The target was a DUF1330 domain-containing protein from Pseudomonadota.

Target sequence: MSDKVYVIANFEISNSEEFRNYEKGFFGILKKHGGEFITFDDTPEKIEGEELKGRVAMWTFNSKNEFDSWYNDEEYQKLSKDHRHPNSVMHNLSVIKSLG

Starting antibody Fv, numbered sequentially along each chain: VH: EVQLEESGPELVRPGTSVKISCKASGYTFKSDAVGWVKQRPGHGFEWIGDIYPDSGRTTNNEKFRGKAILTADTSSSTAYMQLSSLTSEDSAVYFCARFDFLELDDDYWGQGTSVTVSS VL: DIVLTQAAFSNPVTLGASASISCRSSKSLVLSDGFHLLYWYLQKPGQSPQLLIYQASDRDSGAPDRFSGSGSGTDFTLRISRVEAEDVGVYYCAQMTYVPYTFGGGTKLEIK

Computed backbone of the complex, before any changes:
Amino acid sequence: MSDKVYVIANFEISNSEEFRNYEKGFFGILKKHGGEFITFDDTPEKIEGEELKGRVAMWTFNSKNEFDSWYNDEEYQKLSKDHRHPNSVMHNLSVIKSLG
Amino acid sequence: EVQLEESGPELVRPGTSVKISCKASGYTFKSDAVGWVKQRPGHGFEWIGDIYPDSGRTTNNEKFRGKAILTADTSSSTAYMQLSSLTSEDSAVYFCARFDFLELDDDYWGQGTSVTVSS
Amino acid sequence: DIVLTQAAFSNPVTLGASASISCRSSKSLVLSDGFHLLYWYLQKPGQSPQLLIYQASDRDSGAPDRFSGSGSGTDFTLRISRVEAEDVGVYYCAQMTYVPYTFGGGTKLEIK
């Protein structure tokens, strides 16, 4: 059985010009670890519950191990520290297991 | 100058295997993906898969599962693709290419390797 | 799989005129605000493909400045200003947003 995982992020972008430097590097490092981008939405529609603030983005990995290799990649951590952290507010970054 | 040099043309019998090499020079072989692409006469291109030489990690087109195996040898700066159980459908030109997904530009392609599977 | 649809032939053009080549994707290729992994390649007769445009609209440093790309989502266009004889060949769009990566069927540029 595949242990595919989904990643969900909800975050607000405070400096679009600088955040774009994070975006430029994000997809290449994602591909390096076998990740696949699914979607993003800048204006999610609230139906019930607490409002999501800002962008929601989703991507997948074929396993938790590949997620871990991506997240612990030194190039990714530097990209995130230099360009994501100073230019956004992360409200939620979560890994969700597939039902199989 | 970046160069990808593929091995020479192959004329092979059905049911056999062939291994195509792609020797890289002019850049650091380890960190960029080496992709493999099939072009049949009268057809467009089909992506076969990529390999990152430093990790050995591959991303593969499911259509080529069991058909193509990608490897790399960083000590010789060479990527390989082995095609197995050859049929006439495998007759094509096969390109290796360096894809730079971090910079998104500056692709480099080998000259192509012609494989002809005679029946 | 994402299908990229191209016409097999461009409208014939005279040397020095402009040409346009279209590519339509069966699914939106938008990754984030302004980012598409949509590429344009030229394969001249007897040669390997040559990258012209990456990210839908950015010209590769090796491509002449008369090539430009535009479009978003599902519809993309390659434009060639001042067509030259050396531009003859088959133009392919390719997407690397979704696995498996896919290519359009190619559009042959015709000079009348």

All structures and changes in binding were predicted by computer, and none was measured in the lab.

The first step was light-chain D33P in CDR-L1, where the aspartate had made a backbone hydrogen bond to target R20. Predicted affinity was much higher, and this design became the current lead. Proline kept the bond and also rested against target F40. Its ring probably suited that aromatic surface better than a charged group did, and may have stiffened the loop.

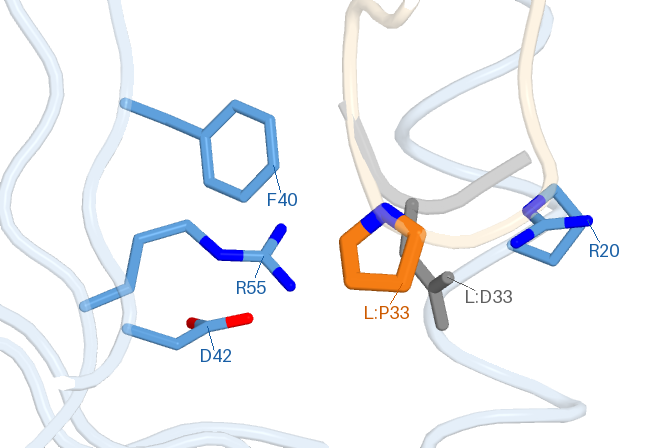
Light-chain D33P is shown with the old side chain in gray, the new one in orange, and target R20, F40, D42 and R55 in blue. Throughout, dashed lines are the polar contacts of just the one model drawn; the text follows the consensus of the predictions, so the two can differ.

Next door, light-chain S32D replaced a serine that was hydrogen-bonded to target E23. The mutation was predicted to destabilize the complex severely and was dropped. Aspartate formed a salt bridge with target R55 but also pressed against E23, and repulsion between the two carboxylates likely outweighed the new attraction.

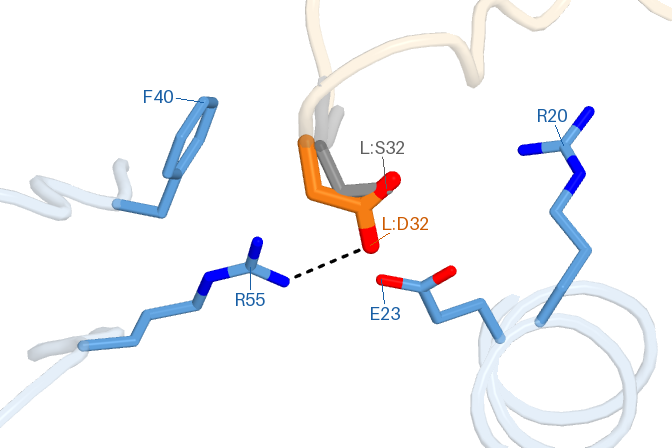
Light-chain S32D is shown among target R20, E23, F40 and R55.

Light-chain F35E, also in CDR-L1, removed a ring that lay across the target's helical residues R20, E23, K24 and F27. The variant scored far below the current lead. Glutamate retained only the contact with E23, apparently trading broad packing for a neighbor of like charge.

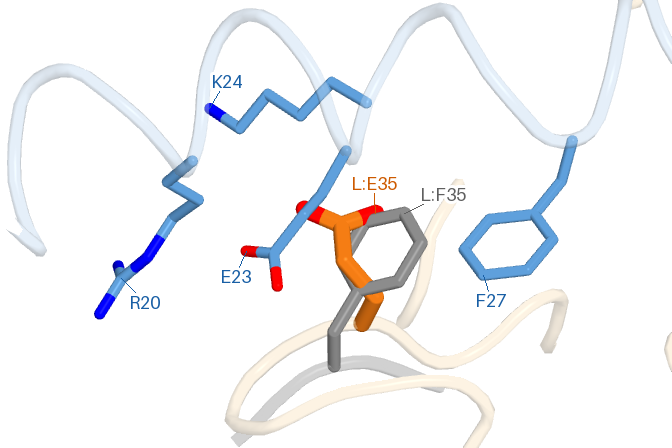
Light-chain F35E appears with target R20, E23, K24 and F27.

Heavy-chain Y52K/F101V came together with light-chain L31I. Y52 in CDR-H2 had touched target K31 and K32, F101 in CDR-H3 target G28 and K31, and L31 target F27 and F37. The combination came out far behind in the prediction. Isoleucine kept both partners and lysine bonded to the target's K32 backbone, but valine found no lasting contact, and heavy-chain R57 lost its hold on target K32 and H33. Removing two rings and adding positive charge near target lysines may both have hurt.

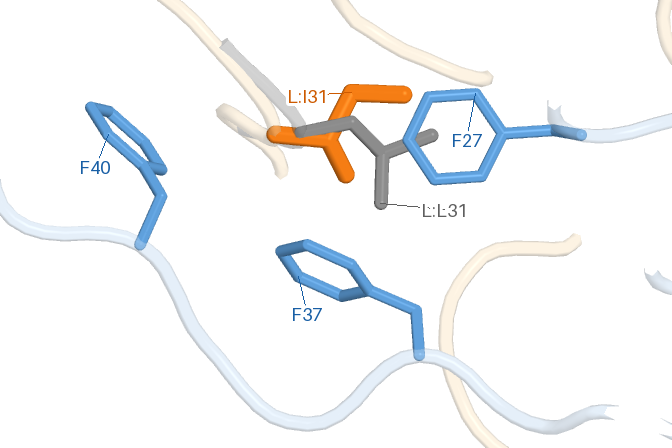
Light-chain L31I is drawn beside target F27, F37 and F40.

Light-chain S32A removed the serine hydroxyl at the position bonded to target E23. This was predicted to stabilize the complex and was carried forward. Alanine only grazed target E23, F40 and R55, so contacts did not explain the gain. Taken with the aspartate result, it suggested a preference for a small, uncharged residue.

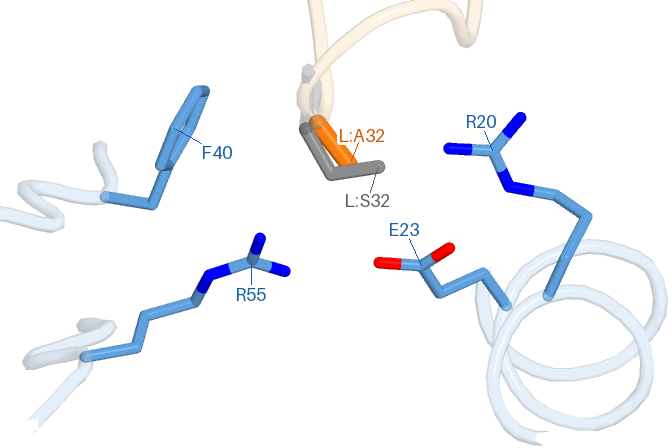
Target R20, E23, F40 and R55 are shown around light-chain S32A.

Heavy-chain Y52M/F101I/L102V changed the two rings near target G28, K31 and K32, plus a CDR-H3 leucine lying on target G28 and I29. Predicted affinity was lower, and the current lead stayed. On the target, methionine reached K32, isoleucine G28 and K32, and valine G25 and I29. None packed against K31, a possible cost, though no single mutation could be blamed.

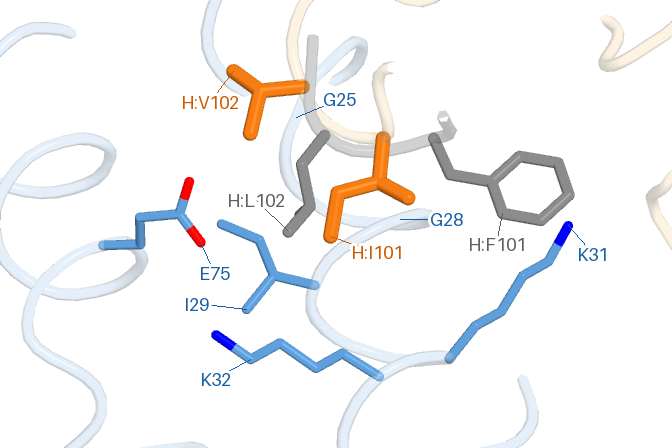
Heavy-chain L102V and F101I appear with target G25, G28, I29, K31 and K32.

Another step joined heavy-chain S31G to light-chain L31T/Y101F. The CDR-H1 serine had brushed target K32, the leucine had rested on target F27 and F37, and the CDR-L3 tyrosine had hydrogen-bonded to target K31. This design scored below the current lead. Glycine made no stable contact, threonine kept both aromatic partners, and phenylalanine met K31 without the bond. The missing hydroxyl or the more polar threonine could have been responsible.

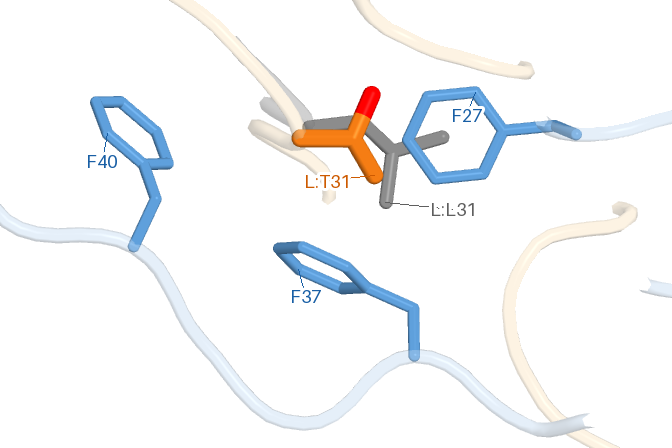
Light-chain L31T is shown near target F27, F37 and F40.

Heavy-chain L102I altered the branching of the side chain on target G28 and I29. Predicted affinity was essentially unchanged, so leucine stayed. Isoleucine held both contacts and added target E75, while heavy-chain F101 slipped off G28, perhaps an even exchange.

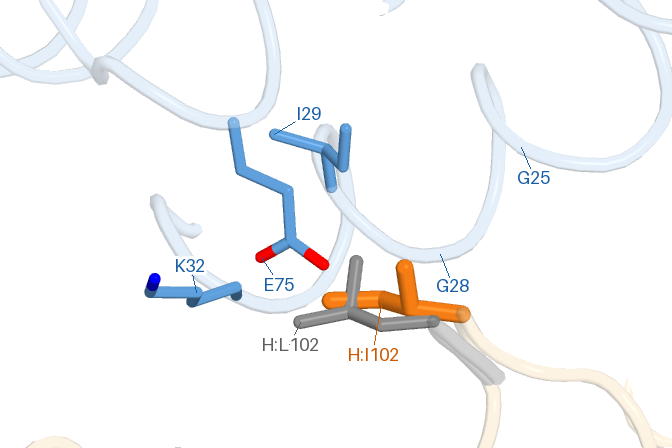
Heavy-chain L102I is drawn with target G28, I29 and E75.

Heavy-chain F101Y was then combined with light-chain V30L/G34D. The phenylalanine had contacted target G28 and K31, while in CDR-L1 the valine had touched target F40 and the glycine had made a backbone hydrogen bond to target R20. The set was predicted to be advantageous and became the current lead. Tyrosine lay against target I29 and K32, leucine stayed on F40, and aspartate only skimmed R20. Heavy-chain L104 took over target G28 from L102, and light-chain F35 lost target R20 and E23. Repacking of CDR-H3 may have helped, but no mutation was tested alone.

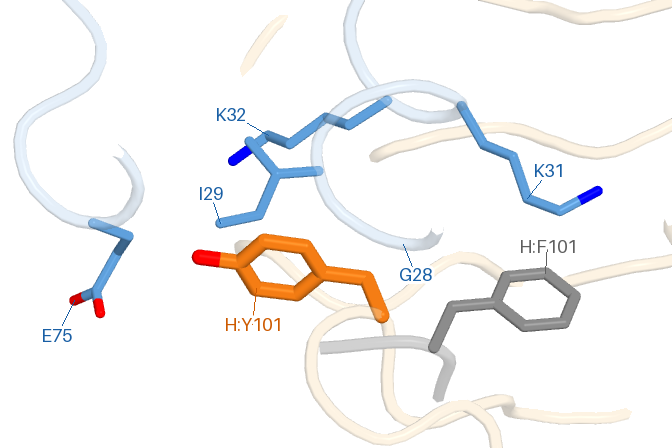
Heavy-chain F101Y appears beside target G28, I29, K31 and K32.

Heavy-chain Y52S shortened the residue that leaned on target K32. It came out behind in the prediction and was discarded. Serine scarcely reached the lysine, and new target contacts from heavy-chain F99 and Y101 did not compensate. The ring had probably offered a useful surface for the lysine's hydrocarbon stem.

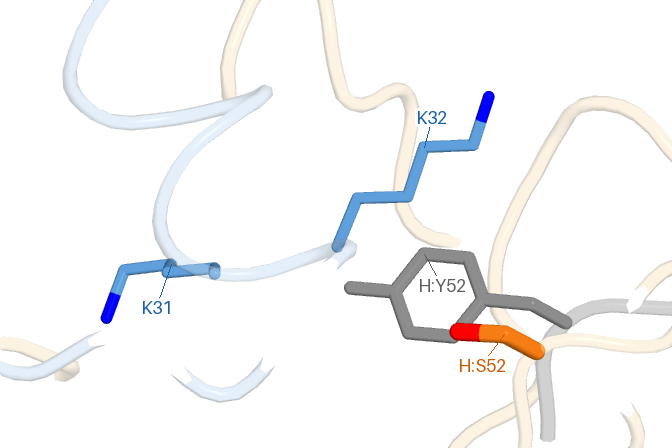
Heavy-chain Y52S is shown with target K31 and K32.

Light-chain F35V/Y98I/Y101F changed the ring on target K24 and F27, a CDR-L3 tyrosine at the edge of target E36, F37 and I38, and the tyrosine bonded to target K31. Together these were predicted to be damaging and were not kept. Valine held only F27, isoleucine had no regular partner, and phenylalanine simply lay against K31. That lysine also lost its bond to the light-chain M96 backbone, pairing instead with heavy-chain D50 and Y52. Reduced packing and this rearrangement were both plausible causes.

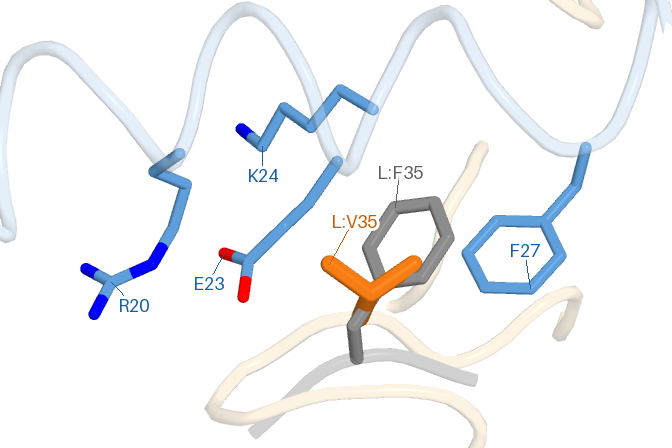
Light-chain F35V is drawn near target R20, E23, K24 and F27.

Light-chain Y98F took just the hydroxyl from the tyrosine bordering target E36, F37 and I38. It scored level with the current lead and was not adopted. Phenylalanine made only glancing contact with F37, suggesting that the hydroxyl had contributed little.

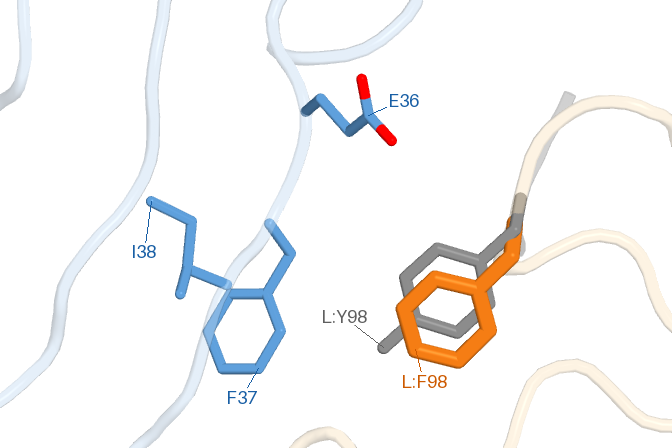
Light-chain Y98F appears alongside target E36, F37 and I38.

Heavy-chain L102G removed a side chain that by now touched target I29 and E75. The mutation was predicted to be tolerated, without a gain, and leucine remained. Glycine sat loosely by target K24, G25 and G28, and heavy-chain D54 lost its salt bridge to target K32. The contacts did not explain why these losses cost so little.

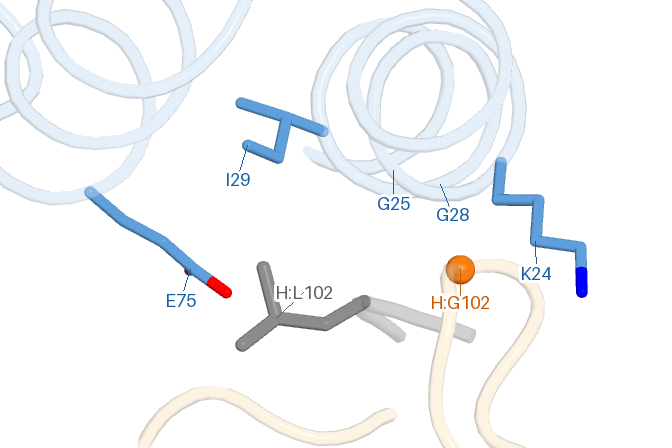
Heavy-chain L102G is shown with target K24, G25, G28, I29 and E75.

Light-chain L30F/A32I/D34Y enlarged three CDR-L1 residues, which had respectively touched target F40, E23 and, faintly, R20. Predicted affinity was far lower, and the set was rejected. The new rings met F40 and R20, and isoleucine reached target E23, F27, F37 and F40. However, heavy-chain D54 and Y101 lost target K32, and heavy-chain L104 lost target G28. Extra bulk on one side may have displaced the other.

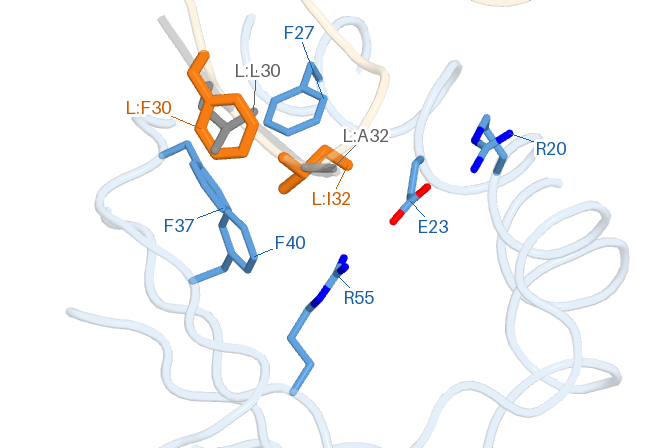
Light-chain A32I and L30F appear among target E23, F27, F37 and F40.

Light-chain S57T added a methyl group to a CDR-L2 residue with no consistent target contact. The prediction hardly moved, and serine was retained. Threonine found no partner either, presumably because it lay too far away.

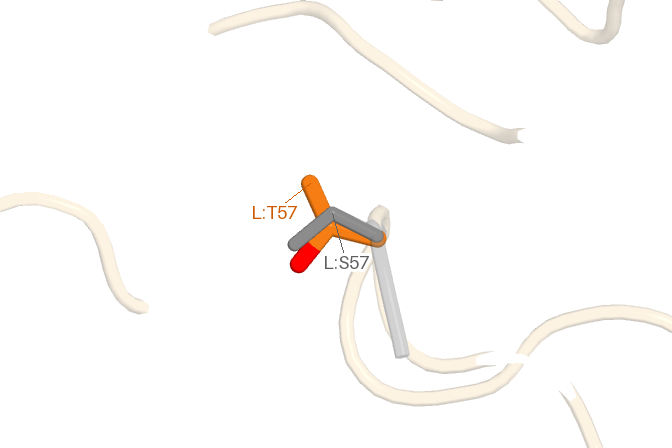
Light-chain S57T is shown with no target residue near enough to draw.

Heavy-chain Y101H exchanged the ring on target I29 and K32 for a smaller one. The two designs came out about even in the prediction, so tyrosine stayed. Histidine packed against target E75 and hydrogen-bonded to it, which may have offset the lost contacts.

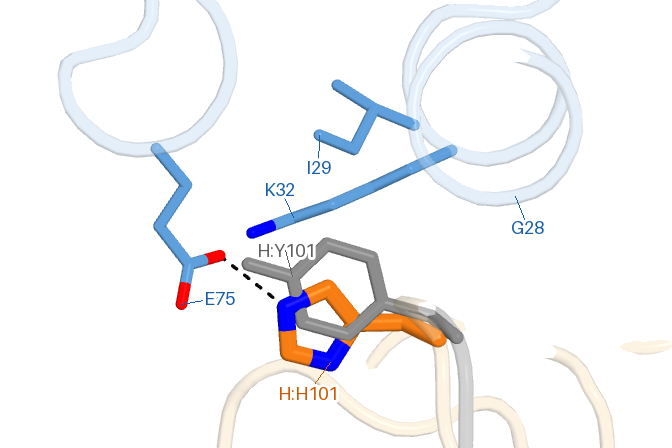
Heavy-chain Y101H is drawn with target G28, I29, K32 and E75.

Heavy-chain L104Y replaced a CDR-H3 leucine nestled against target F27, G28 and K31. Predicted affinity was similar, and the current lead stood. The new tyrosine met target K24 instead, while light-chain Y101 lost its bond to K31. The complex seemed to have settled into a different but comparable arrangement.

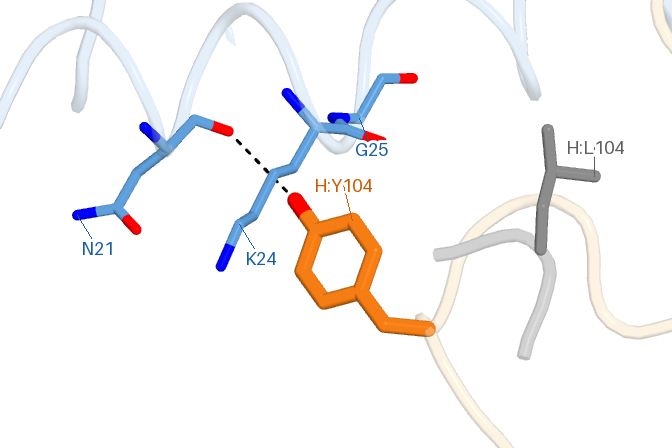
Heavy-chain L104Y appears near target N21, K24 and G25, with the old binder overlaid on the new pose.

Light-chain T97D put a negative charge at a CDR-L3 position in marginal contact with target K31. It was predicted to be neutral and was left out. Aspartate stayed just as peripheral and formed no salt bridge, so being near an opposite charge was apparently not enough.

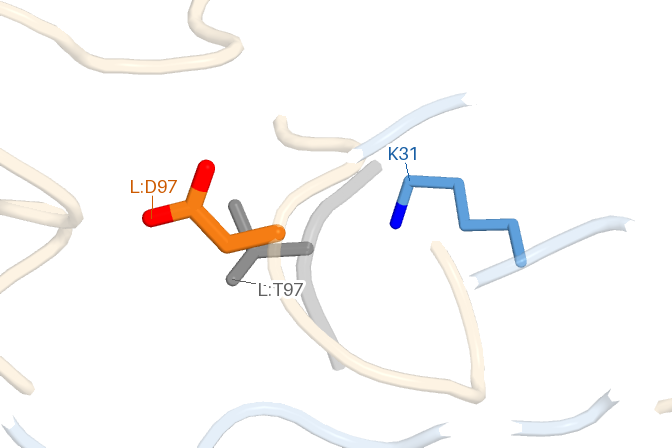
Light-chain T97D is shown beside target K31.

The best design overall carried heavy-chain F101Y and light-chain V30L/S32A/D33P/G34D. Its predicted affinity was much higher than that of the starting antibody, and its interface was modelled with confidence.

Final sequence: VH: EVQLEESGPELVRPGTSVKISCKASGYTFKSDAVGWVKQRPGHGFEWIGDIYPDSGRTTNNEKFRGKAILTADTSSSTAYMQLSSLTSEDSAVYFCARFDYLELDDDYWGQGTSVTVSS VL: DIVLTQAAFSNPVTLGASASISCRSSKSLLLAPDFHLLYWYLQKPGQSPQLLIYQASDRDSGAPDRFSGSGSGTDFTLRISRVEAEDVGVYYCAQMTYVPYTFGGGTKLEIK

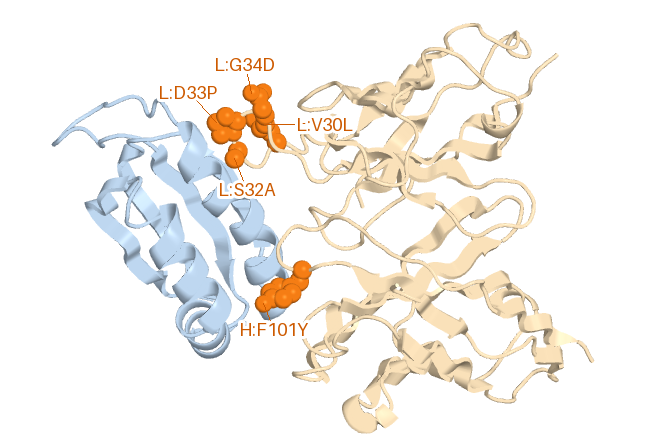
The whole final complex is shown with the target in pale blue, the binder in pale orange, and side chains that differ from the start as orange spheres.

Against this target, the predictions favored a largely nonpolar CDR-L1 surface over target F27, F37 and F40, built from light-chain L30, L31, P33 and an aromatic F35, with a small, neutral residue at position 32. Proline at 33 and alanine at 32 were the individually supported gains. Acidic residues at light-chain 32 or 35, beside target E23, were strongly disfavored, as was enlarging positions 30, 32 and 34 together.

Around target K31 and K32, the predictions favored tyrosine at heavy-chain 52 and, less certainly, hydrogen bonds from light-chain Y101 and the M96 backbone. Heavy-chain D54 and R57 supplied complementary charges for target K32 and E66, although neither was varied. Heavy-chain 101, 102 and 104 covered the helix around target G28 and I29 and each accepted substitution, but both combinations that removed the ring at 101 fell behind. The safest predicted choice was therefore to keep rings at heavy-chain 52 and 101, and to keep CDR-L1 close-fitting, with no negative charge facing target E23.